Notes on a nanobody against an LprI family protein from Bacillaceae

One glutamate gives this binding site its character. It sits on a helix of the target, and in the starting model several residues of the binder's second loop gather around it. A lone acidic side chain with so many neighbors is a good place to start reading an interface, because each neighbor must live with its negative charge.

The target is a lysozyme inhibitor LprI family protein from Bacillaceae, and the sequence shown may be only one domain of it. The binder is a nanobody, a single antibody domain that makes its contacts mainly through three loops: CDR1, CDR2 and CDR3. No laboratory binding data enter these notes; every structure and every effect is computed.

Target sequence: MKKFDYLYENGITTEMKEGEGRRYEAWDAALNEIYAVLKKQLSTGEMNTLREKQREWITYRDQKAEAAWNESGQGTLSGLAIISSKVNSTKERCYQLVEQYMK
Starting binder sequence: QVQLVESGGGLVQTGDSLRLSCAASGRIPFLNLMGWFRQAPGKERELVAAILSYTGIAYYADFAKGRFTISRDNAKNMLYLRMSSLKPEDTAVYYCAASSHIFDFTDPDSYQYWGQGTQVTVSS

Structure prediction before any mutation:
């Protein structure tokens, strides 16, 4: 019974990570679509600034995901914590860029 | 940390096929994009192909379309590049690369993790 329950719980965690991974890729694609629209609208100087800010934000997002990894105890659920943190941060960034530049 | 180790390079003749492999280890959930770059002597690194970790959507450079296939095996954390119809112009060091994002993915500076490279030499 305990061996079966352990295997079942690990299967659910794997499915949740794959689901969250696909959600992350969708939000990352949306973010890059927003960026491509802004590239057509902003000046070269504004775009250089935005590109630099995007690289800095990616570093920040990944550090936040690493913190989530460390707080999760680094077991089976730690991979899900990373992916979920990236989903939430990337979604928030999409809304921030739309609000800031697209009203 | 993520480590990438390439293998499968070597000397082949024009028209041959070759499969490169890249073993990934470490904190794999941080990765979203893996790809292959190449660098010929005196040239800059250029994207060959890239693939998303979860959806499997792939991107190819124009010179690679129809000749090269990128693929992954998530169970083994392996990335592959199958190269066919090789030409002397394909001679280069091939690098496995990985990133947490798709932002500016054709730019080598957008990739956070790199292998040491594997030499592919295509003779006439």

Residues are counted sequentially along each chain as shown, not by an antibody numbering scheme.

The glutamate is the target's Glu25. In the starting model, the binder's CDR2 surrounds it with Leu52, Ser53, Tyr54 and Thr55. CDR1 lies nearer the target's Glu66, Trp69 and Ile82, with the binder's Phe30 at its center. CDR3 runs along the rest of the site: its Phe103 rests among Tyr35, Arg51, Gln54, Arg55 and Ile58 of the target, while its Asp104 and Asp107 form salt bridges with target arginines.

Each candidate below is compared with the best design so far, which at first is the starting design.

The first candidate is T55N, in CDR2. By computation, it appears to compromise binding, and by a large margin. Thr55 touches the target's Glu25 and hydrogen-bonds to it through both backbone and side chain. With Asn55 the model settles on no reliable placement, so there are no new contacts to compare. Asparagine is also polar, so polarity alone does not explain the predicted loss. The starting design stays the best so far.

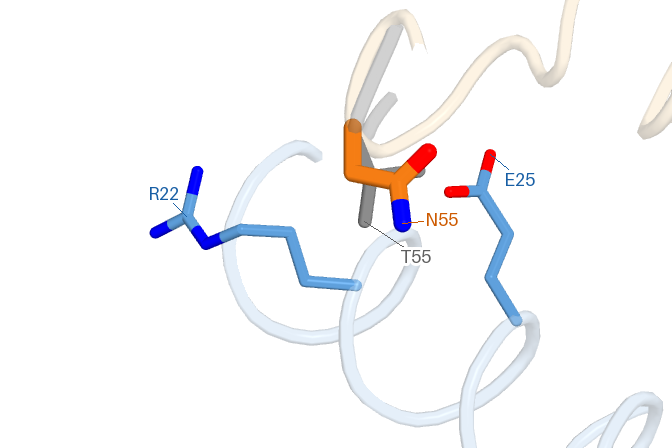
T55N, with the old side chain in gray, the new one in orange, and the target's Arg22 and Glu25 in blue. Throughout, dashed lines are the polar contacts of just the one model drawn; some don't hold up in repeat predictions, and the text doesn't count them.

Next comes I102F, in CDR3. I102F on the target: a probable impairment. Ile102 lies against the target's Asp28 and Asn32, and its backbone hydrogen-bonds to Asp28. Phe102 keeps all of this and also reaches the target's Ala29, while the binder's own Asn32 loses its contact with Glu25. A plausible reason is that a large, nonpolar ring suits these polar neighbors poorly. The edit is dropped.

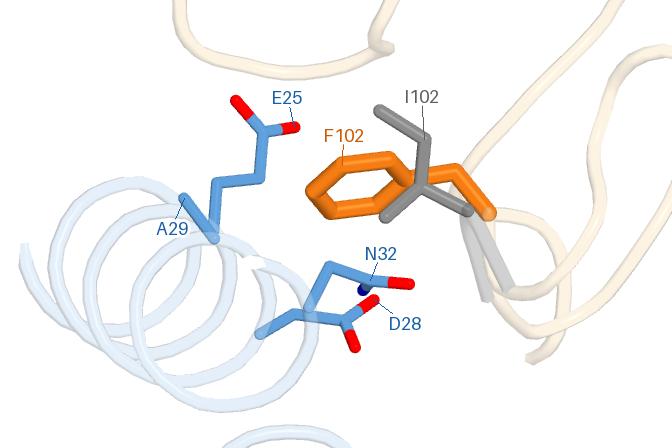
I102F, drawn with the target's Glu25, Asp28, Ala29 and Asn32.

The same position is edited again, this time as I102S. The likely effect of I102S is that binding gets stronger. Ser102 gives up the greasy contact of Ile102, and in this model its backbone bond to Asp28 too, but its side chain now hydrogen-bonds to both Asp28 and Asn32 of the target. The inference is that a small polar group matches these two polar residues better than a hydrocarbon does. I102S is carried forward.

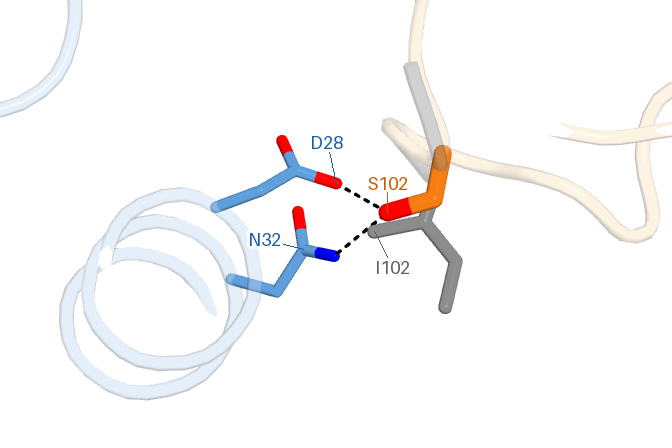
I102S, drawn with the target's Asp28 and Asn32.

P29T moves to CDR1. Its predicted affinity is flat, level with the best design so far. Pro29 makes only light contact with the target's Gly79 and Ile82. Thr29 sits more firmly against Gly79 but no longer reaches Ile82. With so little contact on either side of the edit, a small predicted effect is unsurprising. The proline stays.

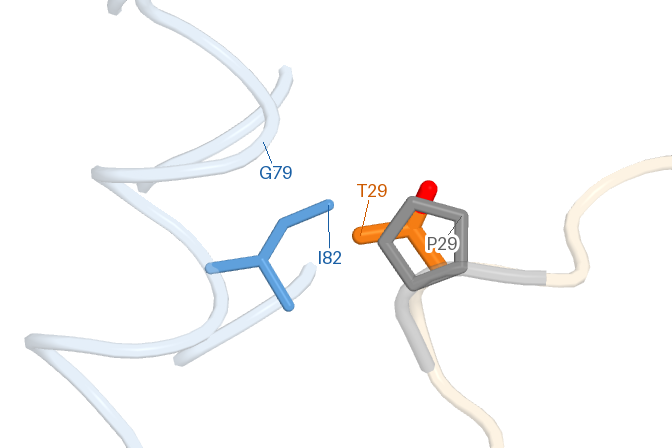
P29T, drawn with the target's Gly79 and Ile82.

S53R returns to CDR2. The S53R variant is likely to bind the target more avidly than the best design so far. Ser53 holds Glu25 through a backbone hydrogen bond, and Arg53 keeps that bond; the model shows no contact from the new side chain itself. Elsewhere, the binder's Asn32 regains its contact with Glu25 and the backbone of Ser102 bonds to Asp28 again. A positive charge near an acidic residue may help at a distance, but the listed contacts do not prove it. S53R joins I102S in the best design so far.

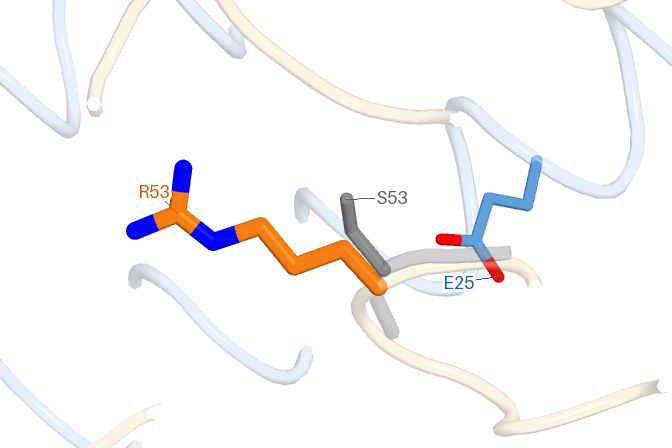
S53R, drawn with the target's Glu25.

F30K is an edit in CDR1. By computation, it appears to compromise binding. Phe30 lies against the target's Ala65, Glu66, Trp69 and Ile82, and its backbone hydrogen-bonds to Lys86. Lys30 loses nearly all of that, keeping only a slight touch on Glu66. The opposite charges of lysine and Glu66 yield no salt bridge here, and the probable cost is the lost hydrophobic contact. Phe30 is retained.

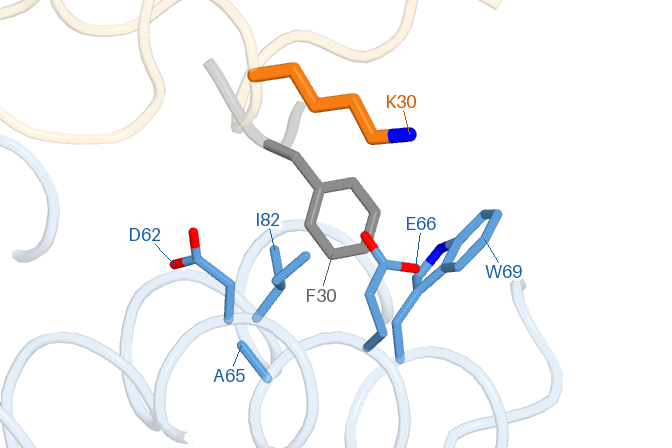
F30K, drawn with the target's Asp62, Ala65, Glu66, Trp69 and Ile82.

The following candidate carries two edits, F30N + H101W, one in CDR1 and one in CDR3. F30N + H101W on the target: a probable impairment, and a large one. Asn30 leaves the hydrophobic patch and only grazes Lys86. Trp101 stays against the target's Ile58, just as His101 did. The loss of contact at position 30 is the likelier cause, since F30K also fares poorly, but the pair does not separate the two edits. Neither is kept.

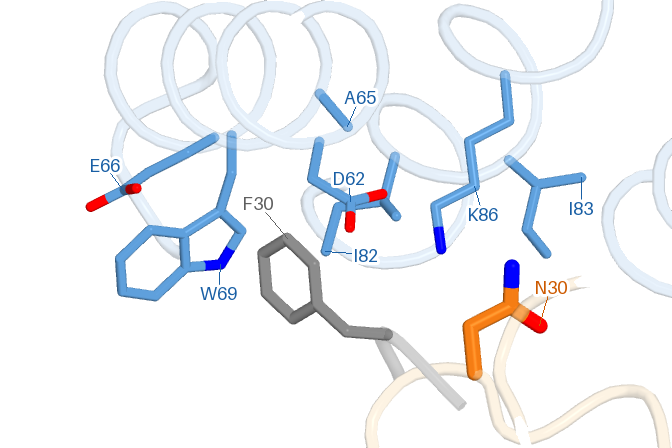
F30N, drawn with the target's Asp62, Ala65, Glu66, Trp69, Ile82, Ile83 and Lys86.

F103Y adds a single hydroxyl group in CDR3. The likely effect of F103Y is that binding gets weaker. Phe103 lies against Tyr35, Arg51, Gln54 and Ile58 of the target. Tyr103 gains a hydrogen bond to Tyr35 but loses its contact with Arg51. One reading is that the added polar group costs more in this largely buried-looking contact than its new bond returns. Phe103 remains.

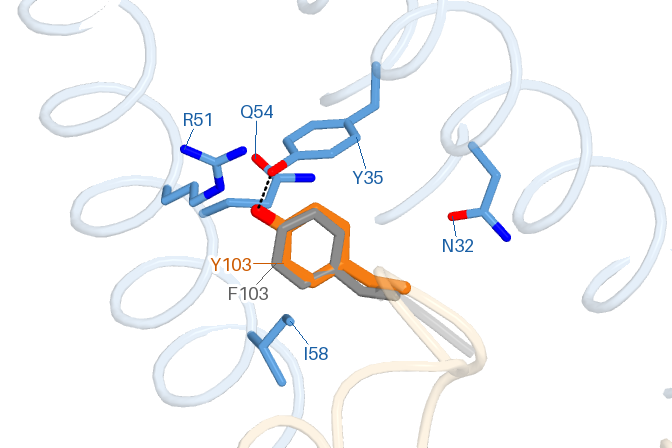
F103Y, drawn with the target's Asn32, Tyr35, Arg51, Gln54 and Ile58.

Another pair follows: Y54K + D107H, in CDR2 and CDR3. Its predicted affinity is sharply down. Tyr54 spreads over the target's Glu18, Gly21, Arg22, Glu25 and Ile83. Lys54 keeps only Gly21 and Glu25, along with the backbone bond to Glu25. His107, like Asp107 in this model, has only a slight contact with a target arginine. The smaller footprint at position 54 may matter most, though the two edits are not tested apart. Both are discarded.

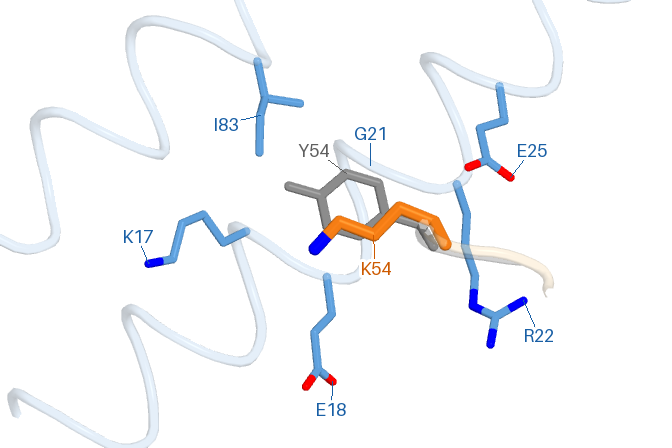
Y54K, drawn with the target's Lys17, Glu18, Gly21, Arg22, Glu25 and Ile83.

S102F puts phenylalanine at position 102 once more, now in place of serine. The S102F variant is likely to bind the target far less avidly than the best design so far. Ser102 hydrogen-bonds to Asp28 and Asn32 of the target; Phe102 has none of those bonds and instead lies against Asp28, Ala29 and Asn32. The binder's Asn32 also loses its hold on Glu25. Losing polar bonds beside polar residues is a reasonable explanation. Ser102 stays.

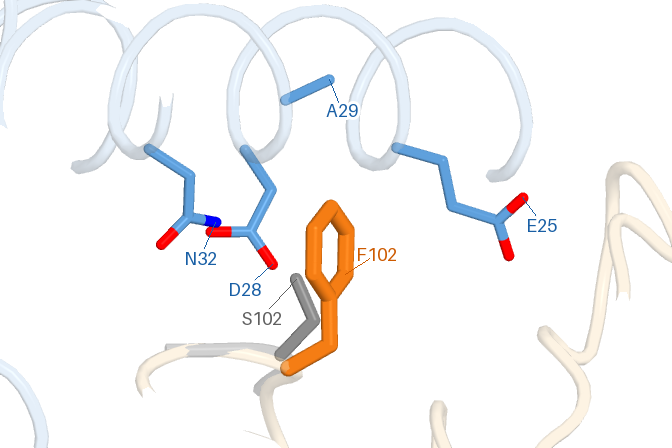
S102F, drawn with the target's Glu25, Asp28, Ala29 and Asn32.

F30L + F103W changes two large hydrophobic residues, in CDR1 and CDR3. By computation, the pair appears to be neutral. Leu30 keeps Ile82 and the backbone bond to Lys86 but loses Ala65, Glu66 and Trp69. Trp103 keeps all the contacts of Phe103 and adds Arg55. Both replacements remain hydrophobic, which may be why little changes, although a gain at one site could also be hiding a loss at the other. The pair is not adopted.

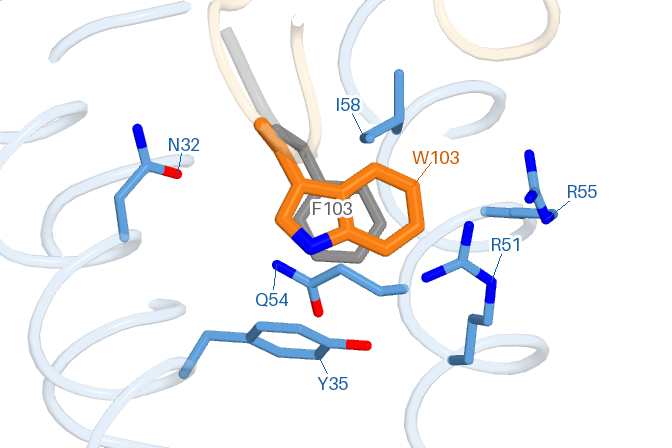
F103W, drawn with the target's Asn32, Tyr35, Arg51, Gln54, Arg55 and Ile58.

P29D + D104E also pairs CDR1 with CDR3. P29D + D104E on the target: a probable improvement. Asp29 touches the target only lightly, as Pro29 did. Asp104 has no steady contact in the best design so far, whereas Glu104 forms salt bridges with the target's Arg51 and Arg55; Asp107 gains one with Arg51 as well. Glutamate's longer side chain may reach the arginines more readily, but the pair leaves the credit unassigned. Both edits are carried forward with I102S and S53R.

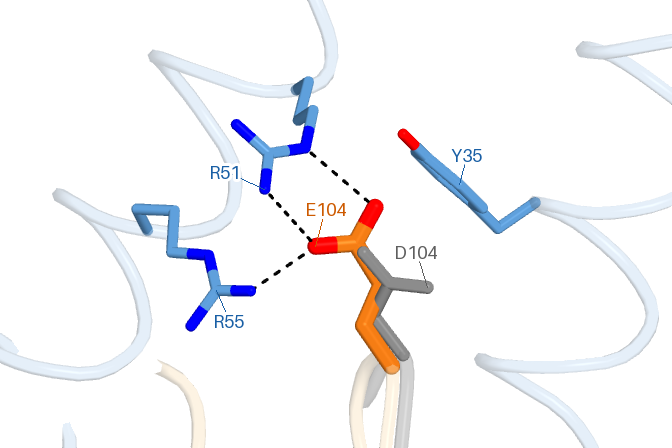
D104E, drawn with the target's Tyr35, Arg51 and Arg55.

F30W + S110N is the next pair, in CDR1 and CDR3. The likely effect of F30W + S110N is that binding gets weaker. Trp30 keeps Ala65, Glu66, Ile82 and the backbone bond to Lys86 but loses Trp69. Asn110 only brushes Arg55, where Ser110 hydrogen-bonds to it. Either the bulkier ring or the lost polar bond could be responsible, and these contacts do not decide between them. Neither edit is kept.

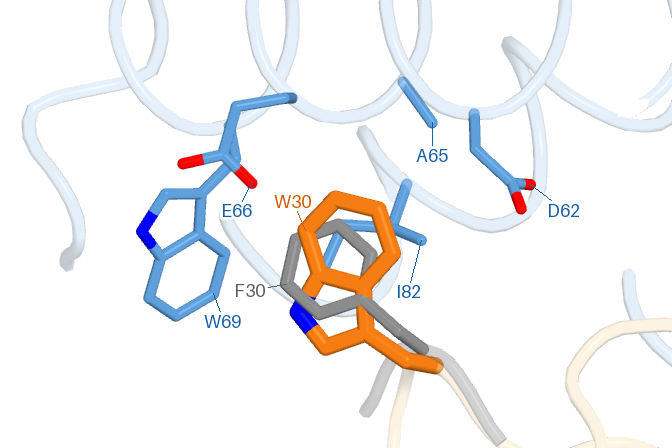
F30W, drawn with the target's Asp62, Ala65, Glu66, Trp69 and Ile82.

D29P + Y54E restores the original proline in CDR1 and changes the CDR2 tyrosine. Its predicted affinity is down. Pro29 now rests more fully on Gly79 and Ile82. Glu54 loses Glu18 and Ile83, though its backbone still bonds to Glu25. A negative side chain close to Glu25 is likely to be repelled, but the return of proline may contribute too. Asp29 and Tyr54 both stay.

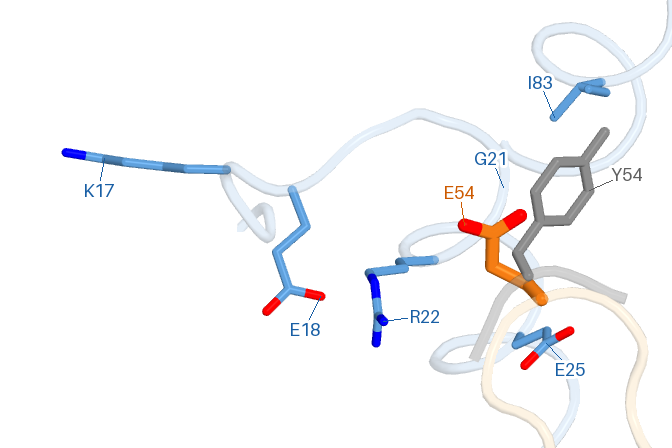
Y54E, drawn with the target's Lys17, Glu18, Gly21, Arg22, Glu25 and Ile83.

S100T is a small edit in CDR3. The S100T variant is likely to bind the target about as well as the best design so far. The backbone of Ser100 hydrogen-bonds to Tyr24, Arg61 and Lys86, and its side chain bonds to Asp62. Thr100 loses the Tyr24 bond but keeps the others and adds contact with Asp62. Both residues carry a hydroxyl group, which fits the small predicted change. Serine is retained.

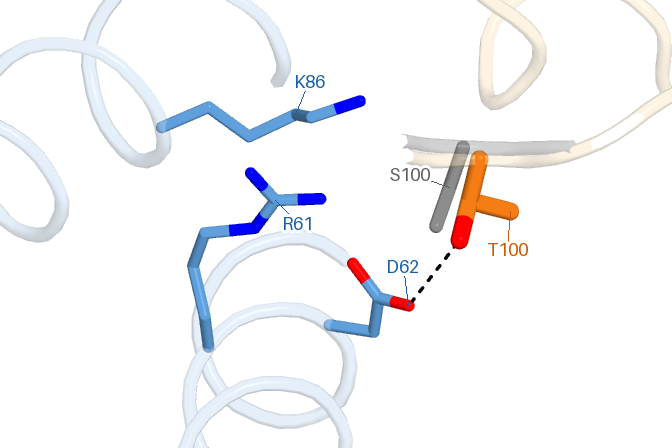
S100T, drawn with the target's Arg61, Asp62 and Lys86.

F30Y tests tyrosine at the center of CDR1. By computation, it appears to be neutral. Tyr30 keeps Ala65, Glu66, Ile82 and the backbone bond to Lys86, losing only Trp69; the binder's Arg27 loses Trp69 as well. The aromatic ring survives the edit, which probably preserves most of what Phe30 provides. Phenylalanine stays in place.

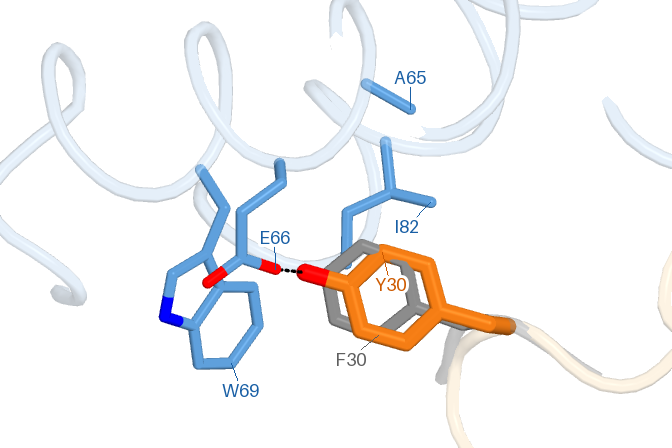
F30Y, drawn with the target's Ala65, Glu66, Trp69 and Ile82.

Y54N changes the CDR2 tyrosine alone. Y54N on the target: a probable impairment. Asn54 gains a side-chain hydrogen bond to Glu25 and keeps the backbone one, but it no longer reaches Glu18 or Ile83. The likely lesson is that one added polar bond does not replace the broad surface of the tyrosine ring. Tyr54 remains.

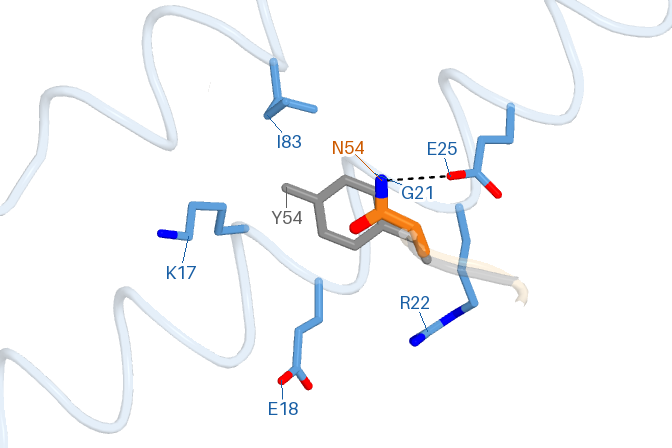
Y54N, drawn with the target's Lys17, Glu18, Gly21, Arg22, Glu25 and Ile83.

L52K is another CDR2 edit. The likely effect of L52K is that binding gets neither stronger nor weaker. Leu52 rests against Glu25, and so does Lys52. Opposite charges might suggest a salt bridge, but the model shows none, which is consistent with the flat prediction. Leucine is kept.

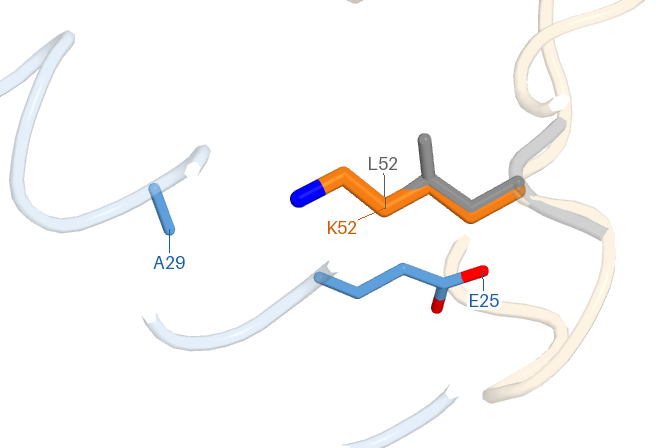
L52K, drawn with the target's Glu25 and Ala29.

The best design overall is therefore the starting nanobody with I102S, S53R, P29D and D104E. It is predicted to bind far better than the starting design.

Final binder sequence: QVQLVESGGGLVQTGDSLRLSCAASGRIDFLNLMGWFRQAPGKERELVAAILRYTGIAYYADFAKGRFTISRDNAKNMLYLRMSSLKPEDTAVYYCAASSHSFEFTDPDSYQYWGQGTQVTVSS

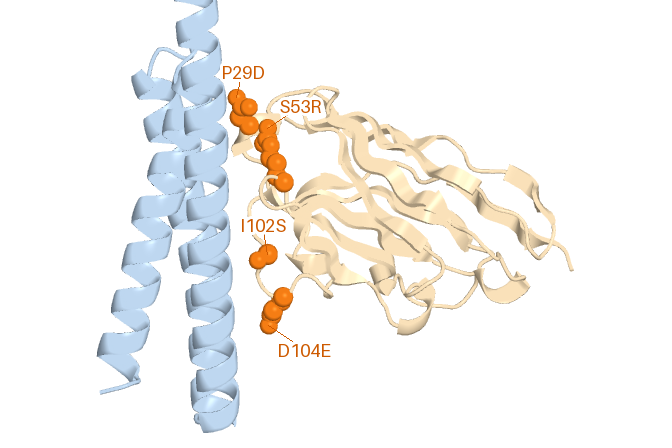
The whole final complex, with the target in pale blue, the binder in pale orange, and the side chains that differ from the start as orange spheres.

What does this target want from a binder? Around Glu25, the predictions favor a broad aromatic residue at position 54. Asparagine alone is predicted to weaken binding there, and lysine and glutamate do so in pairs. Thr55 is best left alone, at least as far as asparagine is concerned. Arginine at 53 is favored for reasons the contacts leave open, while position 52 tolerates either leucine or lysine.

Against Ala65, Glu66, Trp69 and Ile82, position 30 calls for a hydrophobic side chain. Phenylalanine and tyrosine appear equivalent, and leucine is tolerated in a pair. Lysine is unfavorable and asparagine looks so, while the doubt over tryptophan remains because it came with another edit.

Beside Asp28 and Asn32 of the target, position 102 favors a small polar residue such as serine, and phenylalanine is the one to avoid. Position 103 favors phenylalanine over tyrosine, with tryptophan tolerated in a pair. Near Arg51 and Arg55, an acidic residue at 104 makes sense, and glutamate looks promising, though its benefit was never separated from that of Asp29. At position 100, a small residue with a hydroxyl group is enough.

The broader habit to take away is to match each side chain to its own neighborhood: rings where the surface is broad, small polar groups beside polar residues, and acids near arginines. A new hydrogen bond is not, by itself, a reason to expect tighter binding.